# Designing a minibinder for very short patch repair endonuclease

Very short patch repair endonuclease is an enzyme that nicks DNA at T:G mismatches. The site considered here combines exposed aromatic side chains, on a loop and a helix, with acidic and basic residues.

Target sequence: MKDGKRSMIMSKIRSSNTSPEIRMRRALWAIGLRYRLQYGREKIDIAFPGKKLAVFIDGCFWHSCPIHGHVPRSNIGYWKPKLEKNAERAAAKDARLRQEGWDVLHFWEHEVNSDAAGCALKVQAILSNPKKAGRS

Starting binder, 81 residues: NFEERREFIEKRLEILIEKVKERIKKTKRRSFKNFYEQILNLFEDALEDVRKEDVSEKELEGIYGFMRFLNKKFEEAAKKE

Modelled complex:
């Protein structure tokens, strides 16, 4: 079931030379999910306001993803507090959304590029039932 | 001298800030735009620090290294775009 559904979804999006954001949007659309873009004060990338699910697609620019992250070591006394403040700004956004009752889900761009259909199915599972989020 | 180095770094940061602002105007992909906005915030933090009356030589070295690091990350992202 999942593999056949994934193949169908992927066939619908492979015909375009598109960014991870567009690939994800097309995958979600293909399975019948309808979303809002750049939604609300927090500029949620892809939002499902009725179910209060916020989806963000993150670039791996700071090498902070589990695969690509590392911390520069030179002049660390100056750098570390600045980078921590930057990370705190991102975490504060998630916290504000959660405080307002949103579920917050992040995908790396490389995850979406590798398997947009799988990412979309994870969104579908969460929208269907919070208990079913364990299908991750 | 120290003041000449401080002024050099300050002017360099001002140039880099404007360069990043112009890139933000052109950028279409949200992930890149979000990253450039983070770079901008960090350059502006560094500019504020270099302008402090009590900035030390050690702090100035840190600011300079951080400026170069941020610019490297900015240039790497711009190449991918």
């Amino acid at each position: 079931m999942k593999d056949g559904k994934r193949s169908m979804i992927m066939s619908k999006i492979r015909s375009s030379n598109t960014s991870p954001e567009i690939r994800m949007r097309r995958a979600l659309w293909a399975i019948g999910l309808r979303y809002r873009l750049q939604y609300g004060r927090e500029k949620i990338d892809i939002a499902f306001p009725g179910k209060k699910l916020a989806v963000f697609i993150d670039g791996c620019f700071w090498h902070s993803c589990p695969i690509h992250g590392h911390v520069p070591r030179s002049n660390i006394g100056y750098w570390k507090p600045k980078l921590e403040k930057n990370a705190e700004r991102a975490a504060a956004k998630d916290a504000r959304l959660r405080q307002e009752g949103w579920d917050v889900l992040h995908f790396w761009e490389h995850e979406v590029n590798s398997d947009a259909a799988g990412c979309a199915l994870k969104v579908q599972a969460i929208l269907s039932n919070p208990k079913k989020a364990g299908r991750s | 001298n120290f003041e000449e180095r401080r002024e050099f770094i300050e002017k360099r940061l001002e140039i880099l800030i404007e360069k990043v602002k112009e890139r933000i105007k052109k950028t279409k992909r949200r992930s890149f735009k979000n990253f450039y906005e983070q770079i901008l915030n960090l350059f502006e933090d560094a500019l504020e620090d270099v302008r402090k009356e009590d900035v030390s030589e050690k702090e100035l070295e840190g600011i300079y290294g951080f400026m170069r690091f941020l610019n490297k990350k900015f240039e790497e992202a711009a190449k991918k775009e």

The binder's second and third helices face target Phe61 and Trp62 on the loop, and target Tyr78, Trp79, Lys82 and Asn86 on the helix. Every structure and binding effect described here is computed, not measured. All mutations are in the binder, and each variant is built on, and compared with, the best design so far.

## The second helix and its surroundings

Binder Phe35 rests against target Phe61 and Trp62, while binder Asp49 hydrogen-bonds to target Tyr78 and forms a salt bridge with target Lys82. What do Phe35Trp and Asp49Leu do to binding?

Prediction: They weaken it greatly. The model cannot place the binder reliably, so the new contacts are unknown. Crowding by the larger ring or loss of the charge pair could be responsible.

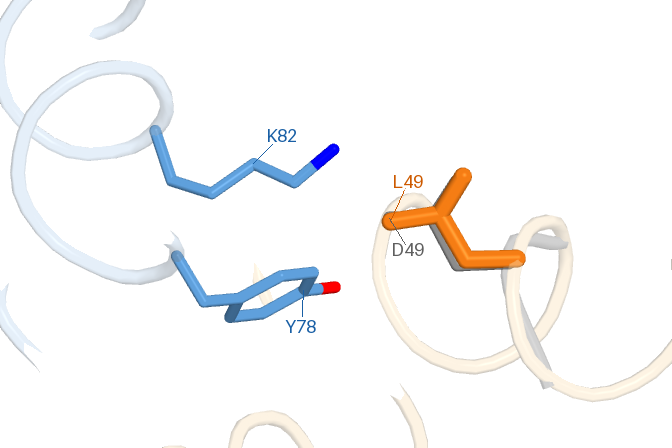
Asp49Leu laid onto the earlier design's pose, with the old side chain gray, the new one orange, and target Tyr78 and Lys82 blue. In every panel, a dashed line is a polar contact in that particular model; only those that persist from model to model count as bonds in the text.

Binder Asn34 has no lasting partner, and binder Ala46 only grazes target Tyr78. After Asn34Arg and Ala46Ser, does the binder bind more or less avidly?

Prediction: More avidly, it seems. Arg34 forms salt bridges with target Asp45 and Asp58 and hydrogen-bonds to the backbone of target Ile57, despite the nearby positive charge of target Lys93. Ser46 hydrogen-bonds to target Tyr78. Arginine's long reach to the acids and serine's added hydroxyl may both help. Both mutations are carried forward.

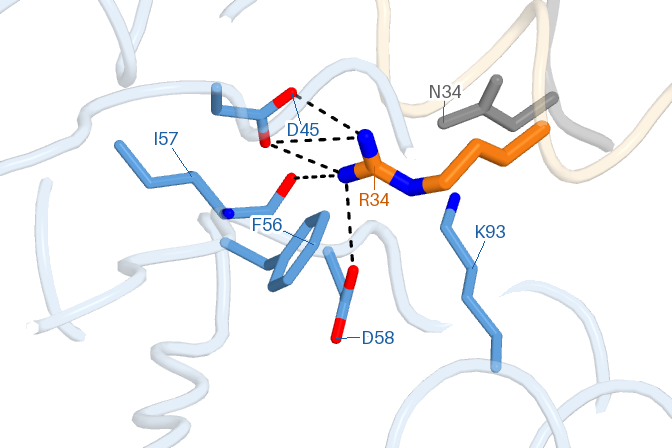
Asn34Arg with target Asp45, Phe56, Ile57, Asp58 and Lys93.

Binder Arg29, in a loop, pairs with target Glu109, and binder Ile63 leans on target Tyr78. How do Arg29Tyr and Ile63Trp affect the bound state?

Prediction: It is strongly destabilised. Tyr29 finds no steady partner, while Trp63 touches target Tyr78 and Lys82. Binder Asp49 loses its hydrogen bond to target Tyr78. The missing salt bridge, disruption by the bulky indole, or both may be at fault.

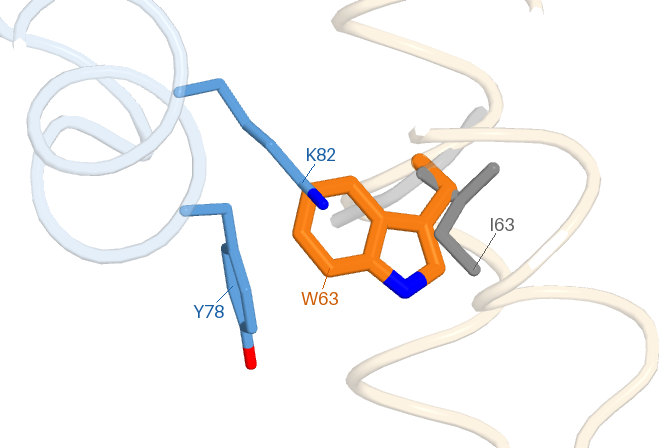
Ile63Trp with target Tyr78 and Lys82.

Binder Phe35 covers target Phe61 and Trp62, and binder Leu42 sits among target Trp62, Lys82 and Asn86. Is a variant with Phe35Ser and Leu42Thr at least as good as the best design so far?

Prediction: No, it falls far short. Ser35 still touches target Phe61, and Thr42 meets target Lys82 and hydrogen-bonds to target Asn86. Neither reaches target Trp62, suggesting that small polar groups leave its ring poorly covered.

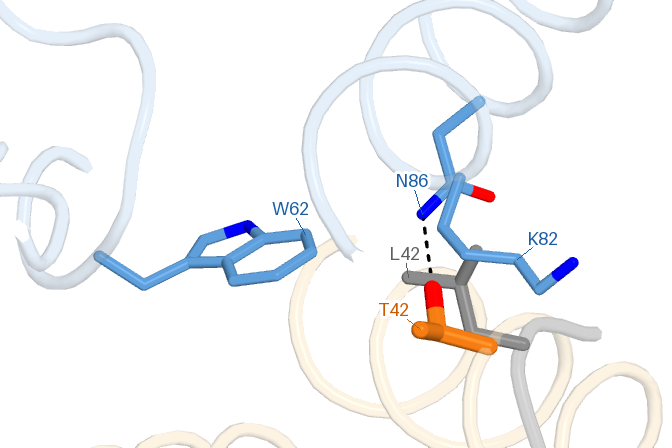
Leu42Thr with target Trp62, Lys82 and Asn86.

## Around the target's aromatic rings

Binder Phe32 and Phe35 both contact target Phe61, and the latter also meets target Trp62. Would Phe32Tyr with Phe35Val be expected to raise or lower binding?

Prediction: Lower it, most likely, and by a wide margin. Both new side chains touch target Phe61, but Val35 misses target Trp62. Valine is probably too short, though the tyrosine hydroxyl may also carry a cost.

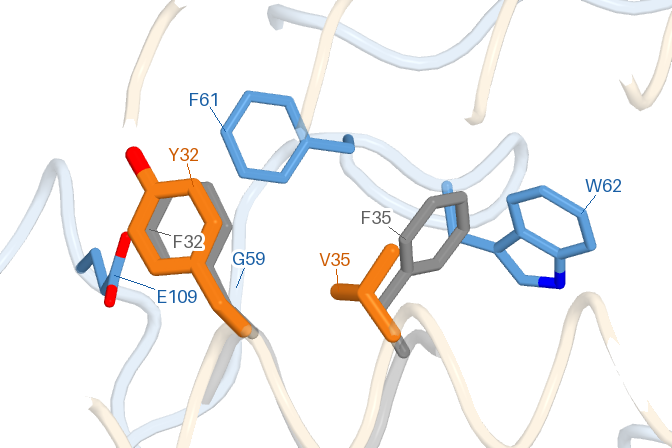
Phe35Val and Phe32Tyr with target Gly59, Phe61, Trp62 and Glu109.

Binder Ile39 lies against target Trp62, and binder Phe69 against target Trp62 and Trp79. What do Ile39Val and Phe69Ala do to binding?

Prediction: They weaken it sharply. Val39 has no lasting contact, and Ala69 keeps only target Trp79. Trimming both side chains probably buries less hydrophobic surface around target Trp62.

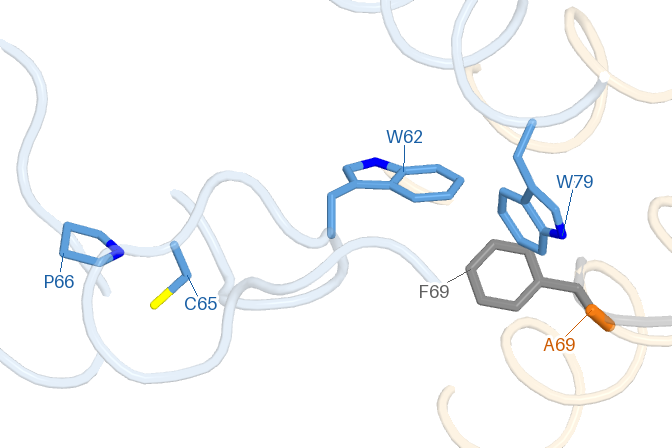
Phe69Ala with target Trp62, Cys65, Pro66 and Trp79.

Binder Gln38 hydrogen-bonds to target Trp62 and Asn86, and binder Ala77 touches target Phe61. After Gln38Gly and Ala77Leu, is binding more or less avid?

Prediction: Less avid, it seems. Gly38 bonds to target Asn86 through the backbone but loses target Trp62, while Leu77 stays on target Phe61. Glycine removes the side-chain amide and may loosen the helix, although leucine's bulk could also matter.

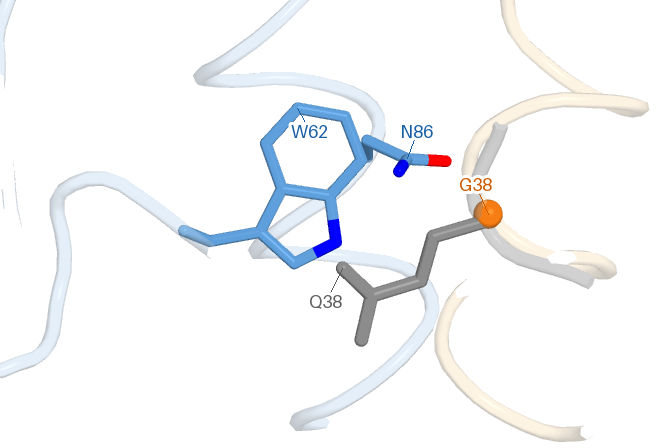
Gln38Gly with target Trp62 and Asn86.

On the third helix, binder Ile63 touches target Tyr78, and binder Phe66 nestles among target Tyr78, Trp79, Lys82 and Leu83. How would you characterise the impact of Ile63Val and Phe66Trp on the bound state?

Prediction: It is essentially unaltered. Val63 keeps target Tyr78, and Trp66 trades target Lys82 for Pro72 while retaining its other neighbours. The hydrophobic packing appears roughly equivalent. Neither mutation is kept.

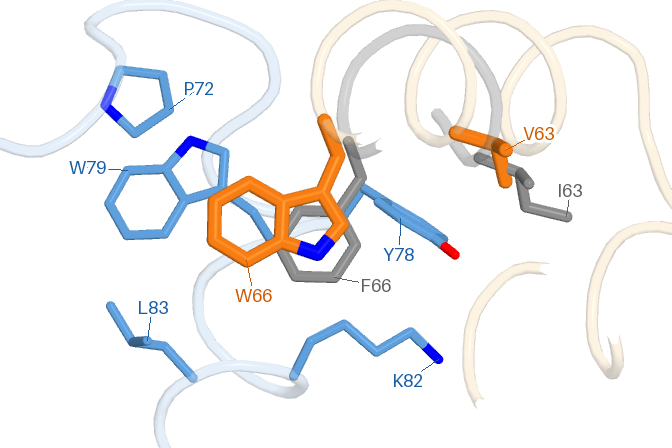
Phe66Trp and Ile63Val with target Pro72, Tyr78, Trp79, Lys82 and Leu83.

Binder Phe32 and Ala77 both rest on target Phe61. Does a variant with Phe32Tyr and Ala77Arg at least match the best design so far?

Prediction: No, it falls well below it. Tyr32 has no steady contact, and Arg77 merely brushes target Glu109. More polar groups may suit the surroundings of target Phe61 poorly, but the mutations' effects cannot be separated.

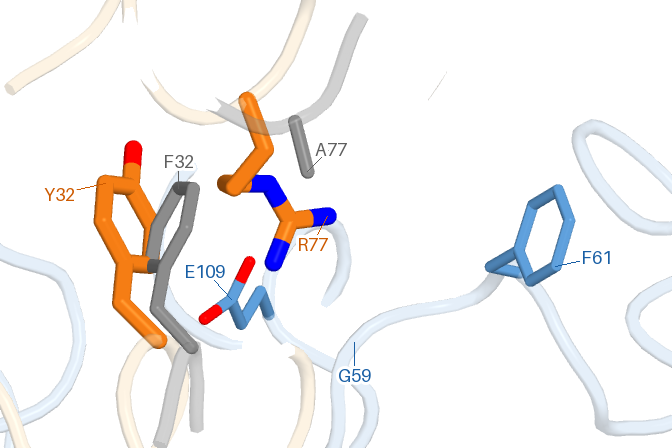
Ala77Arg and Phe32Tyr with target Gly59, Phe61 and Glu109.

## Along the target's helix and loop

Binder Asn41 lies against target Arg89, and binder Asp49 bonds with target Tyr78 and Lys82. Should Asn41Gln and Asp49Met raise or lower binding?

Prediction: Most likely lower it, and greatly. Gln41 hardly reaches target Arg89. Met49 touches target Tyr78 and Lys82 without the polar bonds, and binder Asp45 loses its salt bridge to target Lys85. This basic stretch seems to prefer acidic partners.

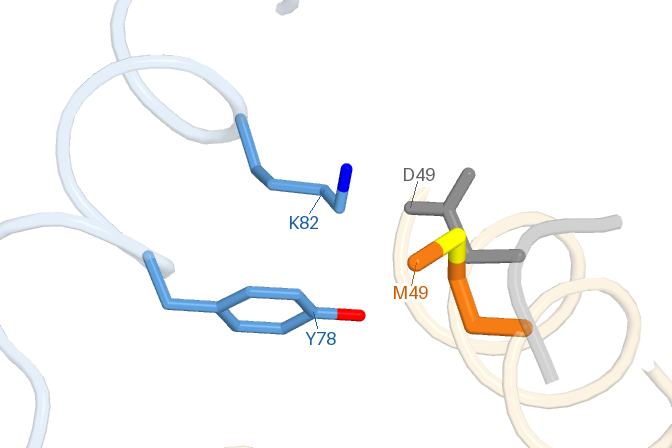
Asp49Met with target Tyr78 and Lys82.

Binder Phe32 contacts target Phe61, and binder Ile39 contacts target Trp62. What happens to binding with Phe32Glu and Ile39Phe?

Prediction: It weakens greatly. Phe39 reaches both rings, but Glu32 only skims target Ser19. Binder Arg29 and Ser31 leave target Glu109 for target Ile22 and Glu21, respectively. That rearrangement and the loss of the ring at position 32 may outweigh the added packing.

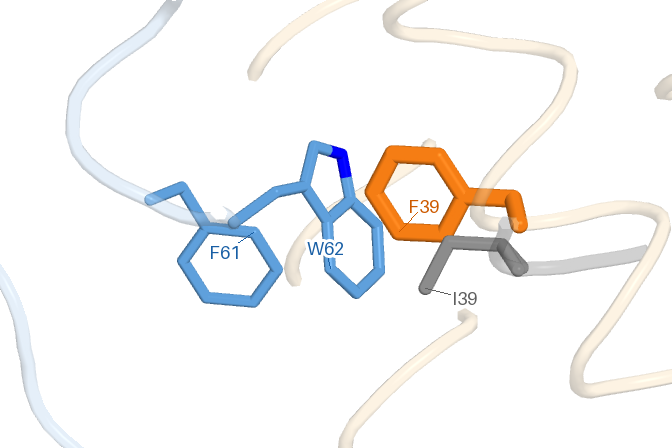
Ile39Phe with target Phe61 and Trp62.

Binder Arg30 touches target Gln38 and Lys43, near target Lys93, while binder Phe66 contacts target Tyr78, Trp79, Lys82 and Leu83. After Arg30Lys and Phe66Lys, does the binder hold on more or less avidly?

Prediction: Far less avidly, it seems, and no dependable bound arrangement emerges. Arg30Lys preserves charge, so the likelier cause is Lys66, which would put a positive charge in a hydrophobic spot beside target Lys82.

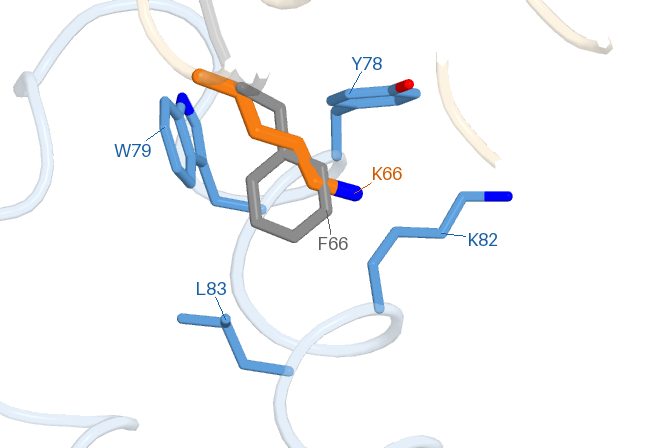
Phe66Lys with target Tyr78, Trp79, Lys82 and Leu83.

Binder Phe35 meets the rings of the target's loop, and binder Phe66 those of its helix. What is the impact of Phe35Ala and Phe66Lys on the bound state?

Prediction: It is severely destabilised. The binder's placement is too uncertain to assign contacts. Removing both phenylalanines plausibly strips hydrophobic support from both contacting helices of the binder.

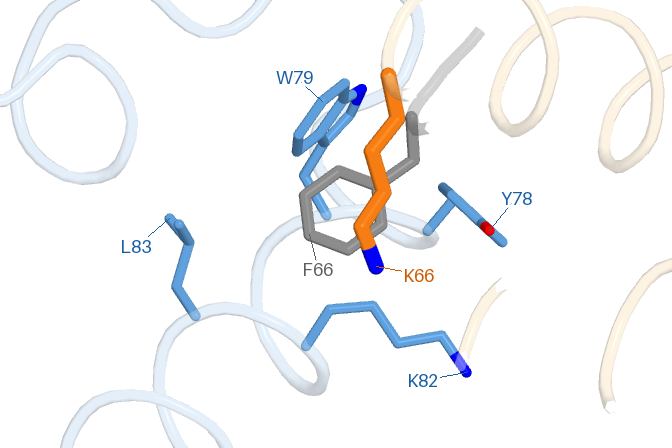
Phe66Lys beside target Tyr78, Trp79, Lys82 and Leu83.

Binder Leu42 contacts target Trp62, Lys82 and Asn86, and binder Ile63 touches target Tyr78. With the best design so far as the bar, do Leu42Met and Ile63Ala clear it?

Prediction: Yes, and they surpass it. Met42 lies against target Trp62 and Asn86, and Ala63 still touches target Tyr78. Binder Asp45 now meets target Lys82, and binder Arg30 regains a salt bridge with target Asp45 that the starting design had. Flexible methionine and compact alanine may let the helices settle better, though the contacts give no clear explanation. Both mutations are carried forward.

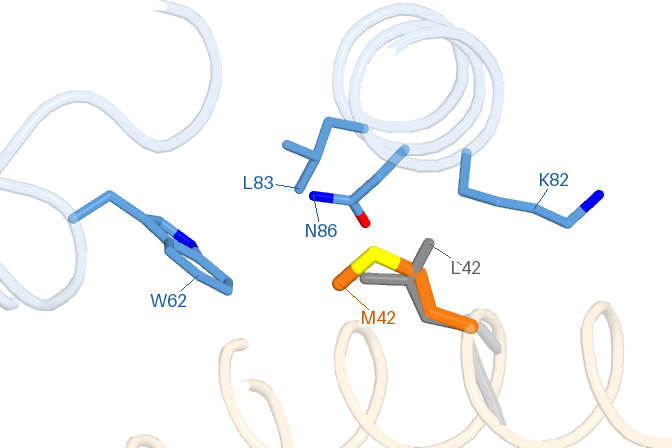
Leu42Met with target Trp62, Lys82, Leu83 and Asn86.

## The target's acidic residues and neighbouring rings

Binder Arg29 touches target Ser19 and pairs with target Glu109, while binder Leu70 now only grazes target Trp62. Would Arg29Leu and Leu70Gln raise or lower binding?

Prediction: Lower it substantially, most likely. Leu29 moves against target Glu21 and Ile22, and Gln70 scarcely meets target Leu83. As with tyrosine at position 29, the lost salt bridge is a plausible cause, though polar Gln70 may contribute.

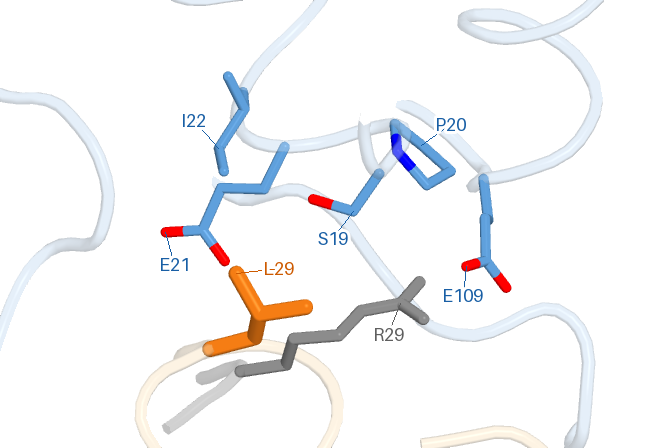
Arg29Leu with target Ser19, Pro20, Glu21, Ile22 and Glu109.

Binder Arg34 pairs with target Asp45 and Asp58, and binder Gln38 hydrogen-bonds to target Trp62 and Asn86. What do Arg34Met and Gln38Arg do to binding?

Prediction: They weaken it markedly. Met34 has no lasting partner, and Arg38 touches target Trp62 and Asn86 without hydrogen bonds. Binder Arg29 also loses target Glu109. Net charge is unchanged, which suggests that the placement of charged and polar groups is what matters.

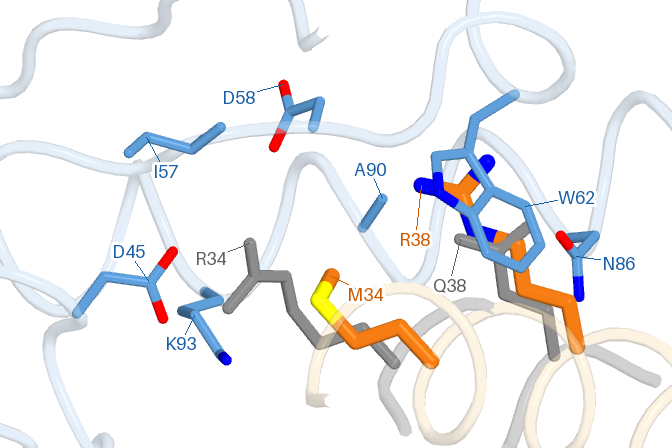
Arg34Met and Gln38Arg with target Asp45, Ile57, Asp58, Trp62, Asn86, Ala90 and Lys93.

Binder Phe35 sits on target Phe61 and Trp62, and binder Gly62 makes a backbone hydrogen bond to target Trp79. After Phe35Tyr and Gly62Gln, is binding more or less avid?

Prediction: Less avid, it seems. Tyr35 keeps both ring contacts, while Gln62 touches target Tyr78 and shifts its backbone bond to target Asn75. Binder Gln38 loses its hydrogen bond to target Asn86, and binder Arg30 its salt bridge. Either enlargement may nudge the binder out of position.

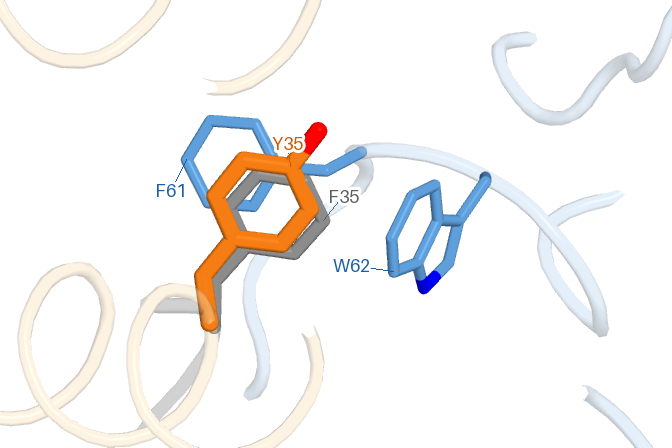
Phe35Tyr with target Phe61 and Trp62.

## The whole interface

The best design overall carries Asn34Arg, Leu42Met, Ala46Ser and Ile63Ala, and is predicted to bind far better than the starting binder.

Final sequence: NFEERREFIEKRLEILIEKVKERIKKTKRRSFKRFYEQILNMFEDSLEDVRKEDVSEKELEGAYGFMRFLNKKFEEAAKKE

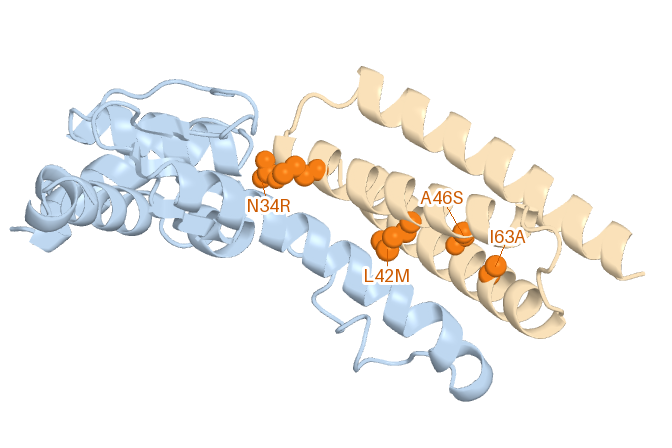
The final complex, with the target pale blue, the binder pale orange and the side chains that differ from the start as orange spheres.

Because mutations come in pairs, the preferences of single positions are inferred. The predictions favor hydrophobic cover for target Phe61 and Trp62, supplied by binder Phe32, Phe35, Ile39, Met42 and Phe69. They also favor an aromatic side chain at binder position 66, facing target Tyr78 and Trp79, and small residues at binder positions 62, 63 and 77.

Around this core, they favor matched polar partners: binder Arg29 for target Glu109, binder Arg34 for target Asp45 and Asp58, binder Gln38 for target Trp62 and Asn86, and binder Ser46 for target Tyr78. Binder Asp45 and Asp49 complement the target's basic helix. The predictions argue against removing these charge pairs, replacing binder Phe35 even with another aromatic, shortening the side chains over target Trp62, or placing a charge at binder positions 32, 66 or 77.